Reading the swaps in a nanobody against a Chloroflexota peptidase A2 domain

The target is a peptidase A2 domain-containing protein from Chloroflexota, possibly just one domain of it: MTAIYTFNYDTSYNPSIPSVDLEIGPALGEMAMELKAVVDSGADASLVPIHYLQQLGARRSRKAWMRGTTGERVLVDLYAVAIRIGPYQQGLLDVVGTTIDDEVIIGRDVLNHLTVTLNGPASVVELLA

The starting nanobody, numbered sequentially along its chain: EVQLVESGGGLVQPGGSLRLSCAASGRTDSIRGNGWFRQAPGKGRELVASIIVKNGITYYPDSVEGRFTISRDNAKRMVYLQMNSLRAEDTAVYYCAAKGRRYSYSRALYWGQGTQVTVSS

A model of the two together, with the target as the first chain:
């Protein structure tokens, strides 16, 4: 049985951007907040602003280097979380804790587990269960 | 476009204080957050302070928590870093950063040219 879950694009962007509702909590724990997250197949890792991760009490797992858009290397912290997007749930995911930023990004570390349709004419993201 | 210019760097003794300033010009209304980074020779850039424009939430890594304070003056389009109880390991080039909205026509992250801070006896 296949169910379709739909999420409205985020119209605070112009043009509007494919987004999903992301439930997130500490790793192996209960979901504690809901965030709007941009769908970005160009990102290899999912990104969450550190202040949300601290509010969740998420455990800092390790440091990593990330390349910035101008080629600079920036040291980042990884945090262990649990997530849910529609019918999909993942109890342990390392996300990059970001700073000076309030945007939440779902990258290929999550998207590669999903069948996702960007339905531009309807301005929705569709997930197949 | 956003341009950022740092000032206030210099030579200071251990235990001393410095206040760095960052002047922003251009499309400053697009800025969503500000930060200060530092880069020691042979190392990558490391965040030392950030502030989100919308809600004023600040963040500091453990290495500077309690010693460094970021602030904004919207009217003057200035961002500051107050650095107290300075140590030799704080020696670095300090960069002001501003972040705009990701997925826009303009760059999401802007850097200044940097200002040298040297802490030595």
């Amino acid at each position: 049985m296949t169910a379709i879950y739909t999420f409205n694009y985020d119209t605070s962007y112009n043009p509007s951007i494919p987004s999903v509702d992301l439930e997130i909590g500490p790793a192996l724990g209960e979901m504690a907040m809901e965030l709007k997250a941009v769908v970005d197949s160009g990102a290899d890792a999912s990104l969450v602003p550190i202040h949300y991760l601290q509010q969740l009490g998420a455990r800092r797992s390790r440091k990593a280097w990330m390349r910035g858009t101008t080629g600079e290397r920036v040291l980042v912290d990884l945090y262990a979380v649990a997530i849910r997007i529609g019918p999909y749930q993942q109890g342990l995911l390392d996300v990059v804790g970001t700073t000076i930023d309030d945007e939440v990004i779902i990258g290929r570390d999550v998207l590669n587990h999903l069948t996702v349709t960007l339905n531009g004419p309807a301005s929705v993201v569709e997930l197949l269960a | 476009e956003v341009q950022l210019v740092e000032s206030g760097g210099g030579l200071v003794q251990p235990g001393g204080s410095l206040r760095l300033s960052c002047a922003a010009s251009g499309r400053t209304d697009s800025i969503r957050g500000n930060g200060w980074f530092r880069q020691a020779p042979g190392k990558g850039r490391e965040l030392v302070a950030s502030i989100i424009v919308k809600n004023g939430i600040t963040y500091y890594p453990d290495s500077v928590e309690g010693r460094f304070t970021i602030s904004r003056d919207n009217a003057k389009r200035m961002v500051y870093l107050q650095m107290n109880s300075l140590r030799a390991e704080d020696t670095a080039v300090y960069y002001c950063a501003a972040k705009g909205r990701r997925y826009s026509y303009s760059r999401a992250l802007y850097w200044g040219q940097g200002t040298q801070v040297t802490v030595s006896s």

All structures and binding outcomes here are computed predictions rather than measurements.

Trial 1 is N34D/Y59T, and this mutant should bind less avidly than the parent sequence. In CDR2, Y59 lies against target I50, Q54 and T99, while the shorter threonine reaches only T99. CDR1 position 34 just grazes target I100 either way. Losing the ring's broad surface is a plausible cost, though the added acid could also contribute.

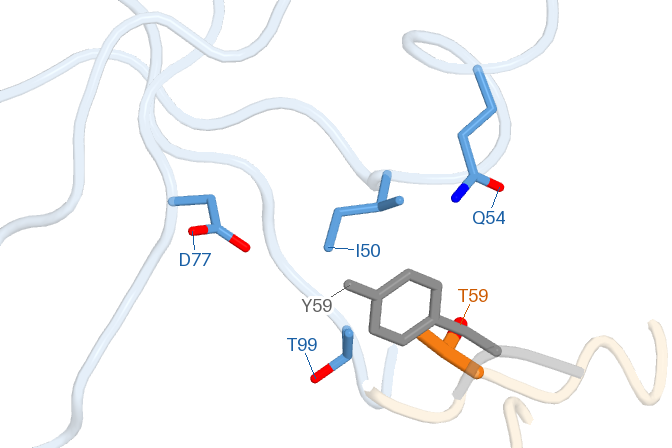
Y59T near target I50, Q54 and T99, with the old side chain gray, the new one orange and target residues blue. Here and below, any dashes link polar atoms that lie close in one sampled model; some don't hold up in repeat predictions, and the text doesn't count them.

Trial 2 incorporates I51L/Y59R, which is predicted to reduce affinity. Binder position 51 in CDR2 remains marginal to the interface. Arginine at 59 keeps the contact with target I50 and hydrogen bonds to Q54, but gives up T99. A flexible, charged chain may cover this patch less well than a flat ring, although the swaps are not separated.

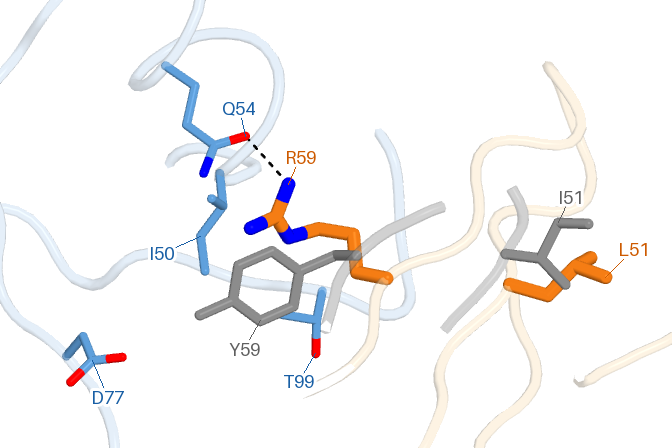
Y59R and I51L with target I50, Q54 and T99.

Trial 3 makes R101L/R102Y in CDR3, and the model estimates that binding is essentially unchanged. Binder R101 loses its hydrogen bond to the backbone of target S12, and R102 its salt bridges to target D101 and E103. The nanobody shifts, bringing its A108 against target T69 and its L109 against I100, which may compensate.

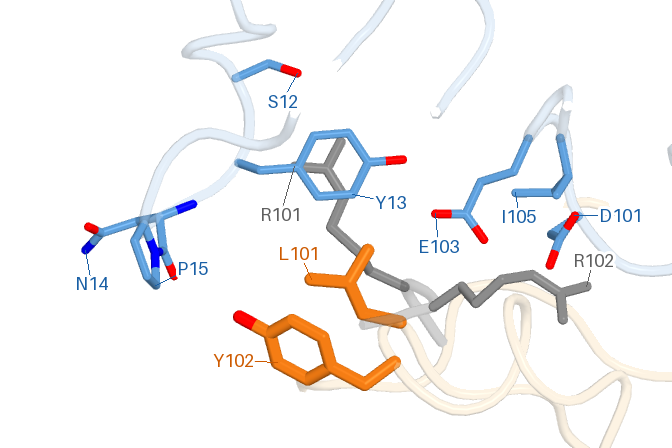
R102Y and R101L with target S12, Y13, N14, D101 and E103.

Trial 4 is N34Y/K99D, and on this prediction binding would be much weaker. K99 in CDR3 rests on target I100 and forms a salt bridge with D101. Aspartate still touches I100 but puts a negative charge beside that carboxylate. Repulsion is the likeliest explanation, since binder position 34 hardly meets the target even as tyrosine.

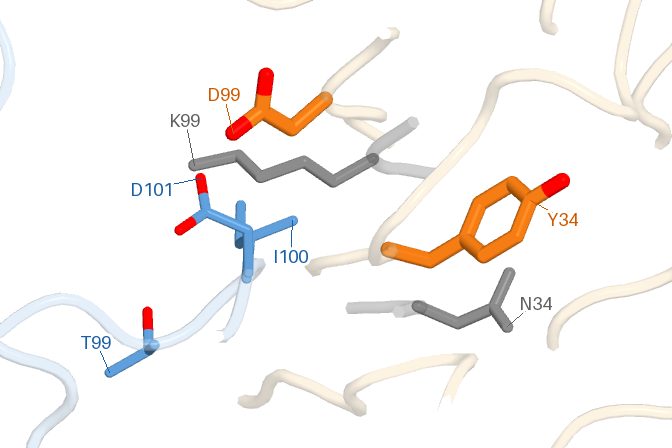
K99D and N34Y with target T99, I100 and D101.

Trial 5, G35N/I52F, should bind far less avidly than the parent sequence. Binder G35 in CDR1 sits at the edge of target I100, and binder I52 in CDR2 brushes target H51, D101 and D102. The mutant has no reliable predicted placement. Both swaps add bulk, so crowding is possible, but there are no new contacts to inspect.

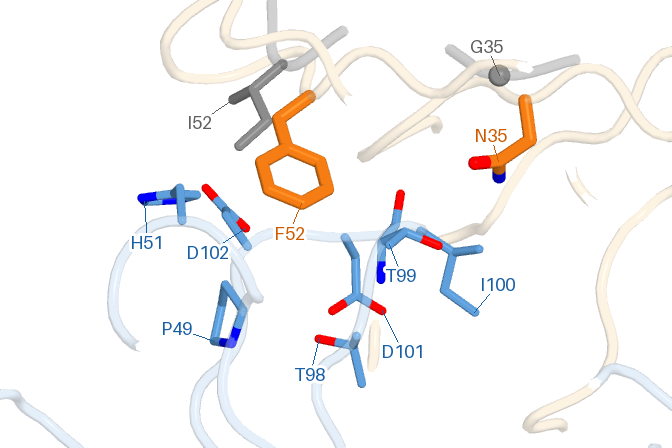
I52F and G35N with target H51, I100, D101 and D102.

Trial 6 incorporates G33S in CDR1, which is expected to boost affinity. The serine lightly touches target D101 as well as I100. The larger changes are elsewhere: binder R32 gains a salt bridge to target D102 and binder S50 a hydrogen bond to the T99 backbone, while framework R45 and W111 let go of target R73 and E72. Replacing a flexible glycine may settle the loop. G33S joins the parent sequence.

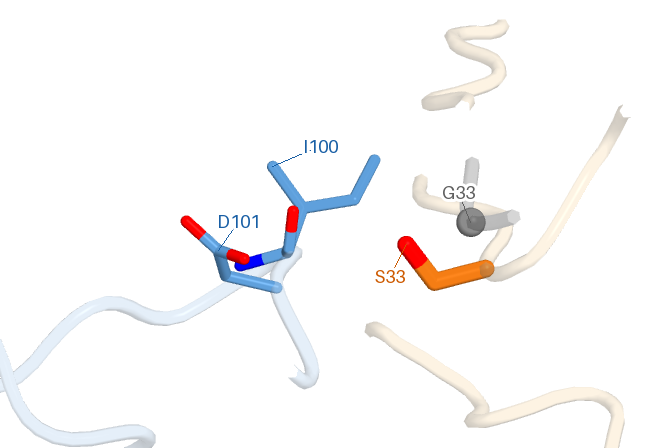
G33S beside target I100 and D101.

Trial 7 is A98M, and the model estimates no real change in binding. This CDR3 position only skims target I100 as either alanine or methionine, so the longer side chain appears to add no useful surface. The parent keeps alanine.

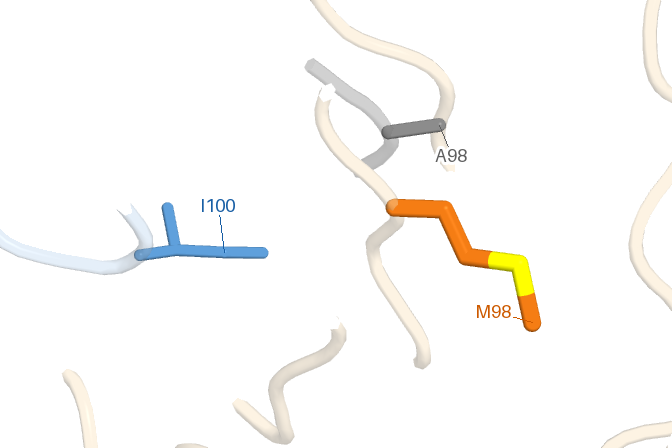
A98M near target I100.

Trial 8 is I57L/G100A, and on this prediction binding would be stronger. In CDR2, I57 contacts target H51, whereas leucine, which branches farther from the backbone, also reaches Y52. Binder S50 gains a hydrogen bond to that histidine too. The new CDR3 alanine has no consistent target contact, so any effect from it is probably indirect. Both swaps carry forward, with the credit undivided.

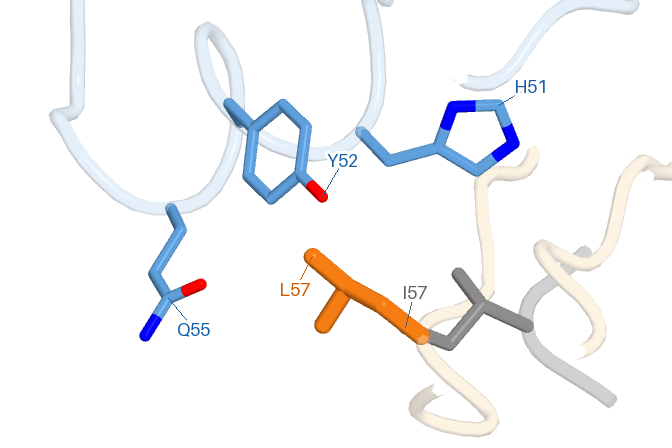
I57L with target H51, Y52 and Q55.

Trial 9, S50Q/I52F, should bind much less avidly than the parent sequence. Binder S50 in CDR2 now hydrogen bonds to target H51 and the T99 backbone, and binder I52 fits against target H51, Y52 and D102. With both enlarged, the model finds no convincing complex. This echoes the earlier I52F pair and suggests limited room, though neither trial isolates the phenylalanine.

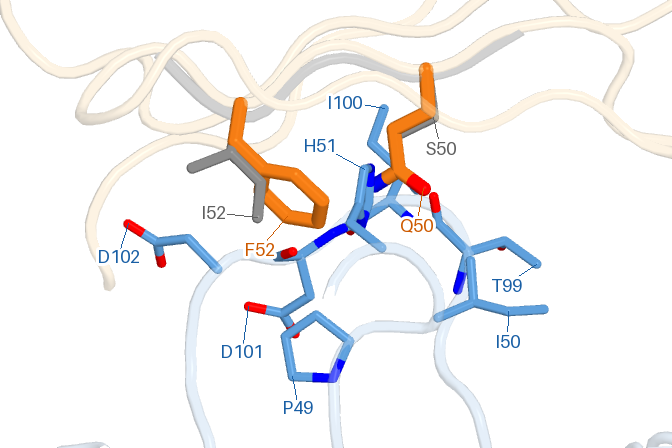
I52F and S50Q laid onto the parent's pose, with target H51, T99, I100 and D102.

Trial 10 incorporates L57I/K99L, which is predicted to reduce affinity sharply. Restoring isoleucine at binder position 57 gives up target Y52. Leucine at 99 still touches target D101 but cannot form a salt bridge, and it loses I100 as the nanobody shifts. Together with K99D, this suggests the lysine's charge matters, although both trials include another swap.

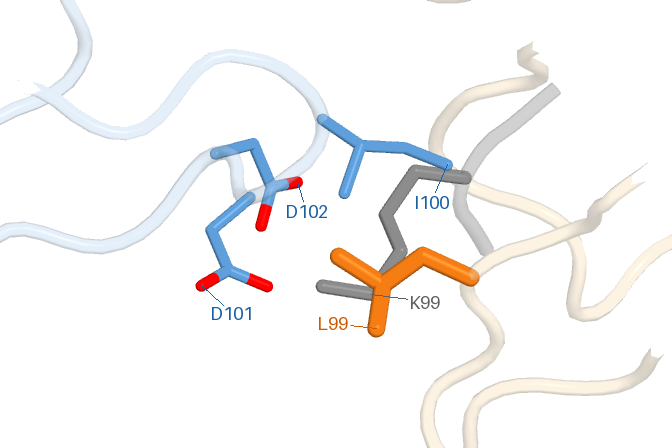
K99L with target I100, D101 and D102.

Trial 11 is S50D, and the model estimates that it diminishes binding. Aspartate keeps the hydrogen bond to target H51 and trades the one to the T99 backbone for one to the I100 backbone. Binder S33 loses its packing on target D101, and binder R102 its salt bridge to E103. A larger, charged group may fit this spot poorly even though it finds partners.

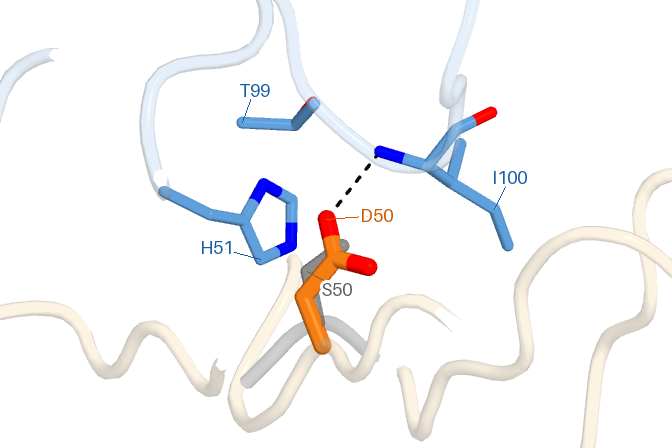
S50D with target H51, T99 and I100.

Trial 12 is S33D/K54H, and on this prediction binding would be far weaker. Binder S33 sits against target I100 and D101, while K54 in CDR2 lies at the fringe of target Y52 and D102. No dependable pose emerges. Adding an acid and removing a base beside these aspartates is plausibly unfavorable, but that is an inference from the parent's structure.

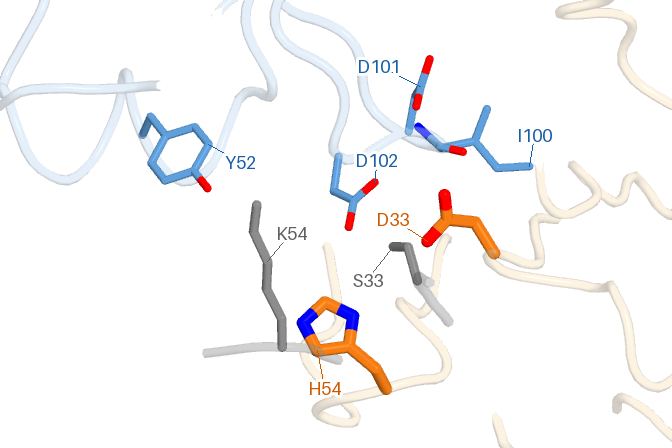
S33D and K54H with target Y52, I100, D101 and D102.

Trial 13, I31G/R102G, should bind far less avidly than the parent sequence. Binder R102 loses its salt bridge to target E103, while CDR1 position 31 has no lasting target contact before or after. The salt bridge alone is an unconvincing explanation, since R102Y was tolerated in trial 3. Glycines may instead loosen both loops, which would fit binder K99 slipping off target I100.

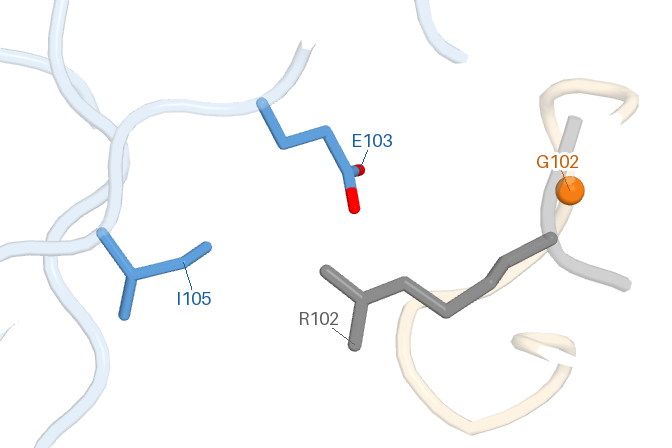
R102G with target E103 and I105.

Trial 14 incorporates A97P/Y105H in CDR3, which is expected to boost affinity. Binder position 97 still only grazes target I100 and position 105 has no regular contact, so neither explains the result directly. Proline may reshape the loop's base: binder R107 gains salt bridges to target D101 and D102, and S33 hydrogen bonds to the D101 backbone, while binder R32 and R102 lose salt bridges. Both swaps enter the parent sequence.

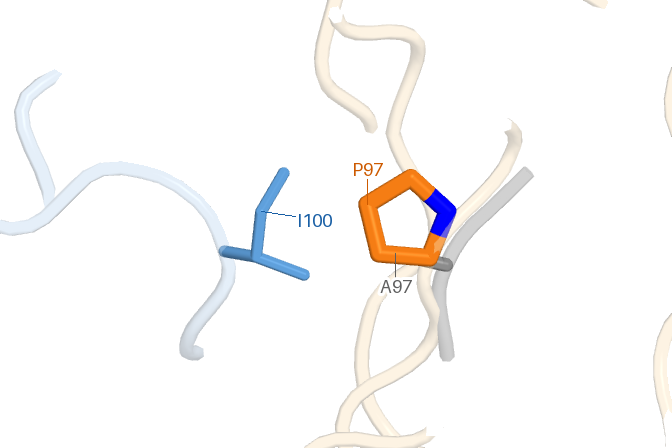
A97P near target I100.

Trial 15 is S50Y/P97Y, and the model estimates that it greatly diminishes binding. Both new tyrosines press on target I100, and the one at 50 retains a hydrogen bond to target H51. However, the bond to the T99 backbone disappears, the nanobody shifts, and binder S33 loses its packing on I100 and its bond to the D101 backbone. The rings seem to gain contact by displacing their neighbors.

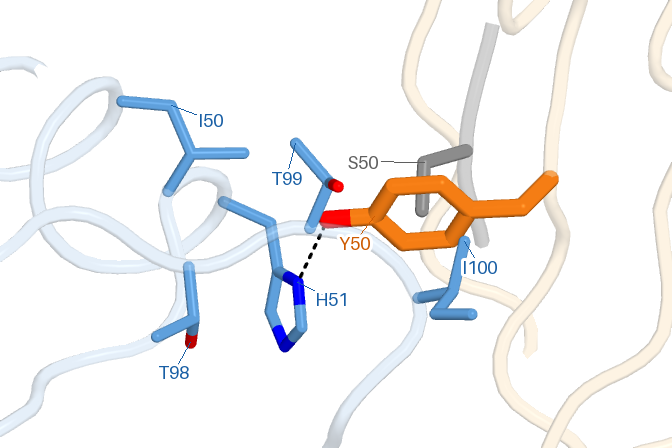
S50Y with target H51, T99 and I100.

Trial 16 is P97M, and on this prediction binding would be weaker. Methionine makes fuller contact with target I100 than proline does. Binder S33, though, no longer nestles against I100 and D101, and its hydrogen bond moves from the D101 backbone to that of I100. As with tyrosine, bulk at binder position 97 appears to disturb CDR1.

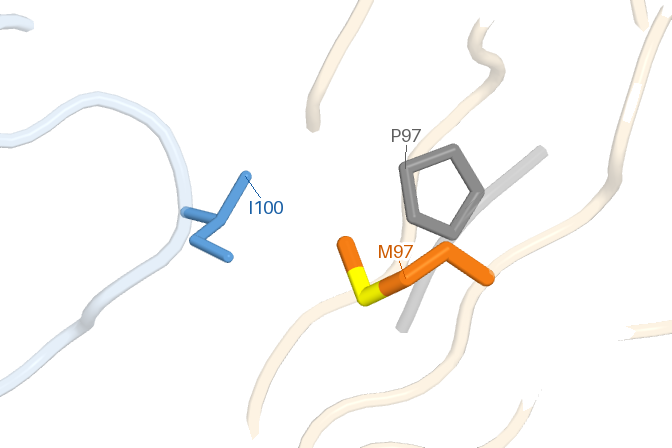
P97M near target I100.

Trial 17, L57T/A98I, should bind much less avidly than the parent sequence. Binder L57 covers target H51, Y52 and Q55, and the mutant cannot be placed with confidence. Threonine is shorter and more polar, so it probably covers that helical patch poorly. Position 98 accepted methionine earlier, but branched isoleucine could behave differently.

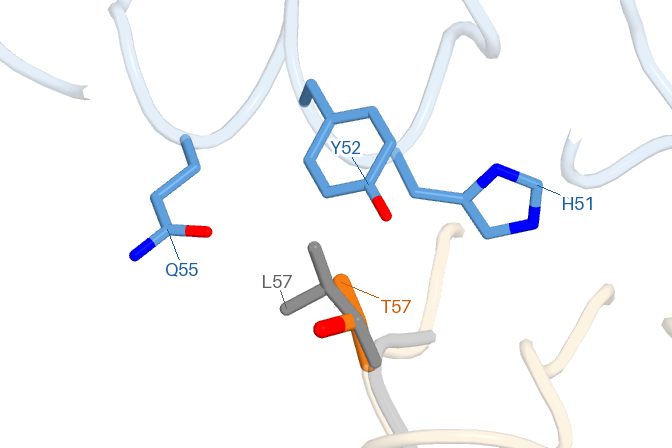
L57T laid onto the parent's pose, with target H51, Y52 and Q55.

Trial 18 incorporates S50N, which is predicted to reduce affinity greatly. Asparagine loses the serine's hydrogen bonds to target H51 and the T99 backbone, leaving only glancing contact with T99 and I100. Binder I52 and L57 also come away from target Y52. Since even this neutral replacement fares badly, serine's small size and hydroxyl geometry probably matter.

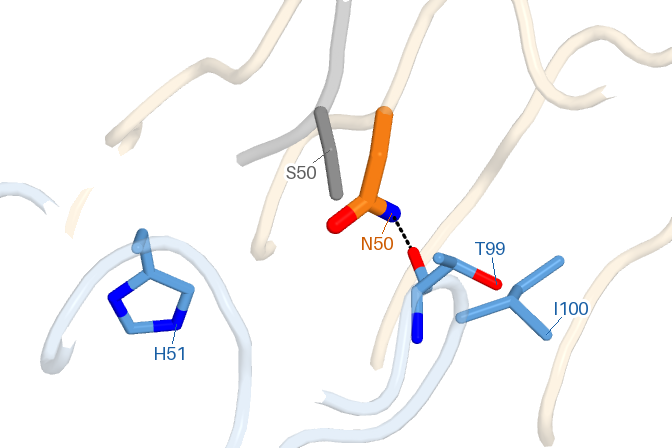
S50N with target H51, T99 and I100.

The best design overall comes from trial 14 and carries G33S/I57L/A97P/G100A/Y105H. It has a confidently modelled interface and is predicted to bind far better than the starting nanobody: EVQLVESGGGLVQPGGSLRLSCAASGRTDSIRSNGWFRQAPGKGRELVASIIVKNGLTYYPDSVEGRFTISRDNAKRMVYLQMNSLRAEDTAVYYCPAKARRYSHSRALYWGQGTQVTVSS

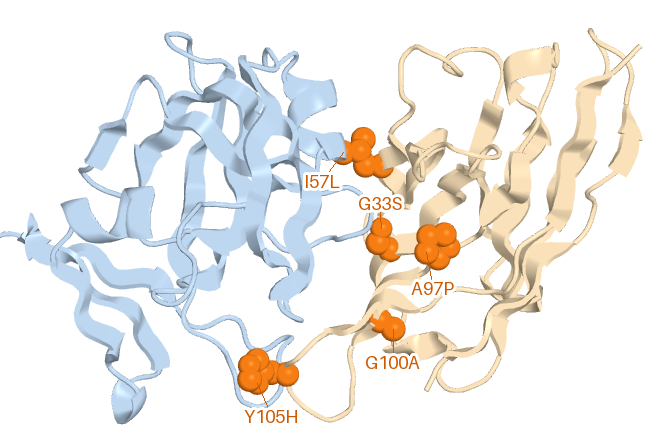
The final complex, with the target pale blue, the binder pale orange and side chains that differ from the start as orange spheres.

The predictions favor a binder that spans the target's helical patch at I50, H51, Y52, Q54 and Q55 and its loop from T99 to E103. The helical patch suits hydrophobic and aromatic side chains, here binder I52, L57 and Y59. Between the two regions, the small hydroxyl of binder S50 links target H51 to the T99 backbone. Target I100 is cradled by binder S33, F37, K99 and L109, with a compact proline nearby at 97. The acidic stretch from target D101 to E103 suits positive partners, supplied by binder K99 and R107, while binder R101 and R102 look more negotiable.

The predictions disfavor acids at binder positions 33 and 99 beside target D101, anything tried that is larger than serine at 50, bulk at 52 or 97, reduced hydrophobic coverage at 57 or 59, and new glycines in the loops. Apart from the single swaps at 50 and 97, these cautions rest on paired changes, so they are less certain for any one residue.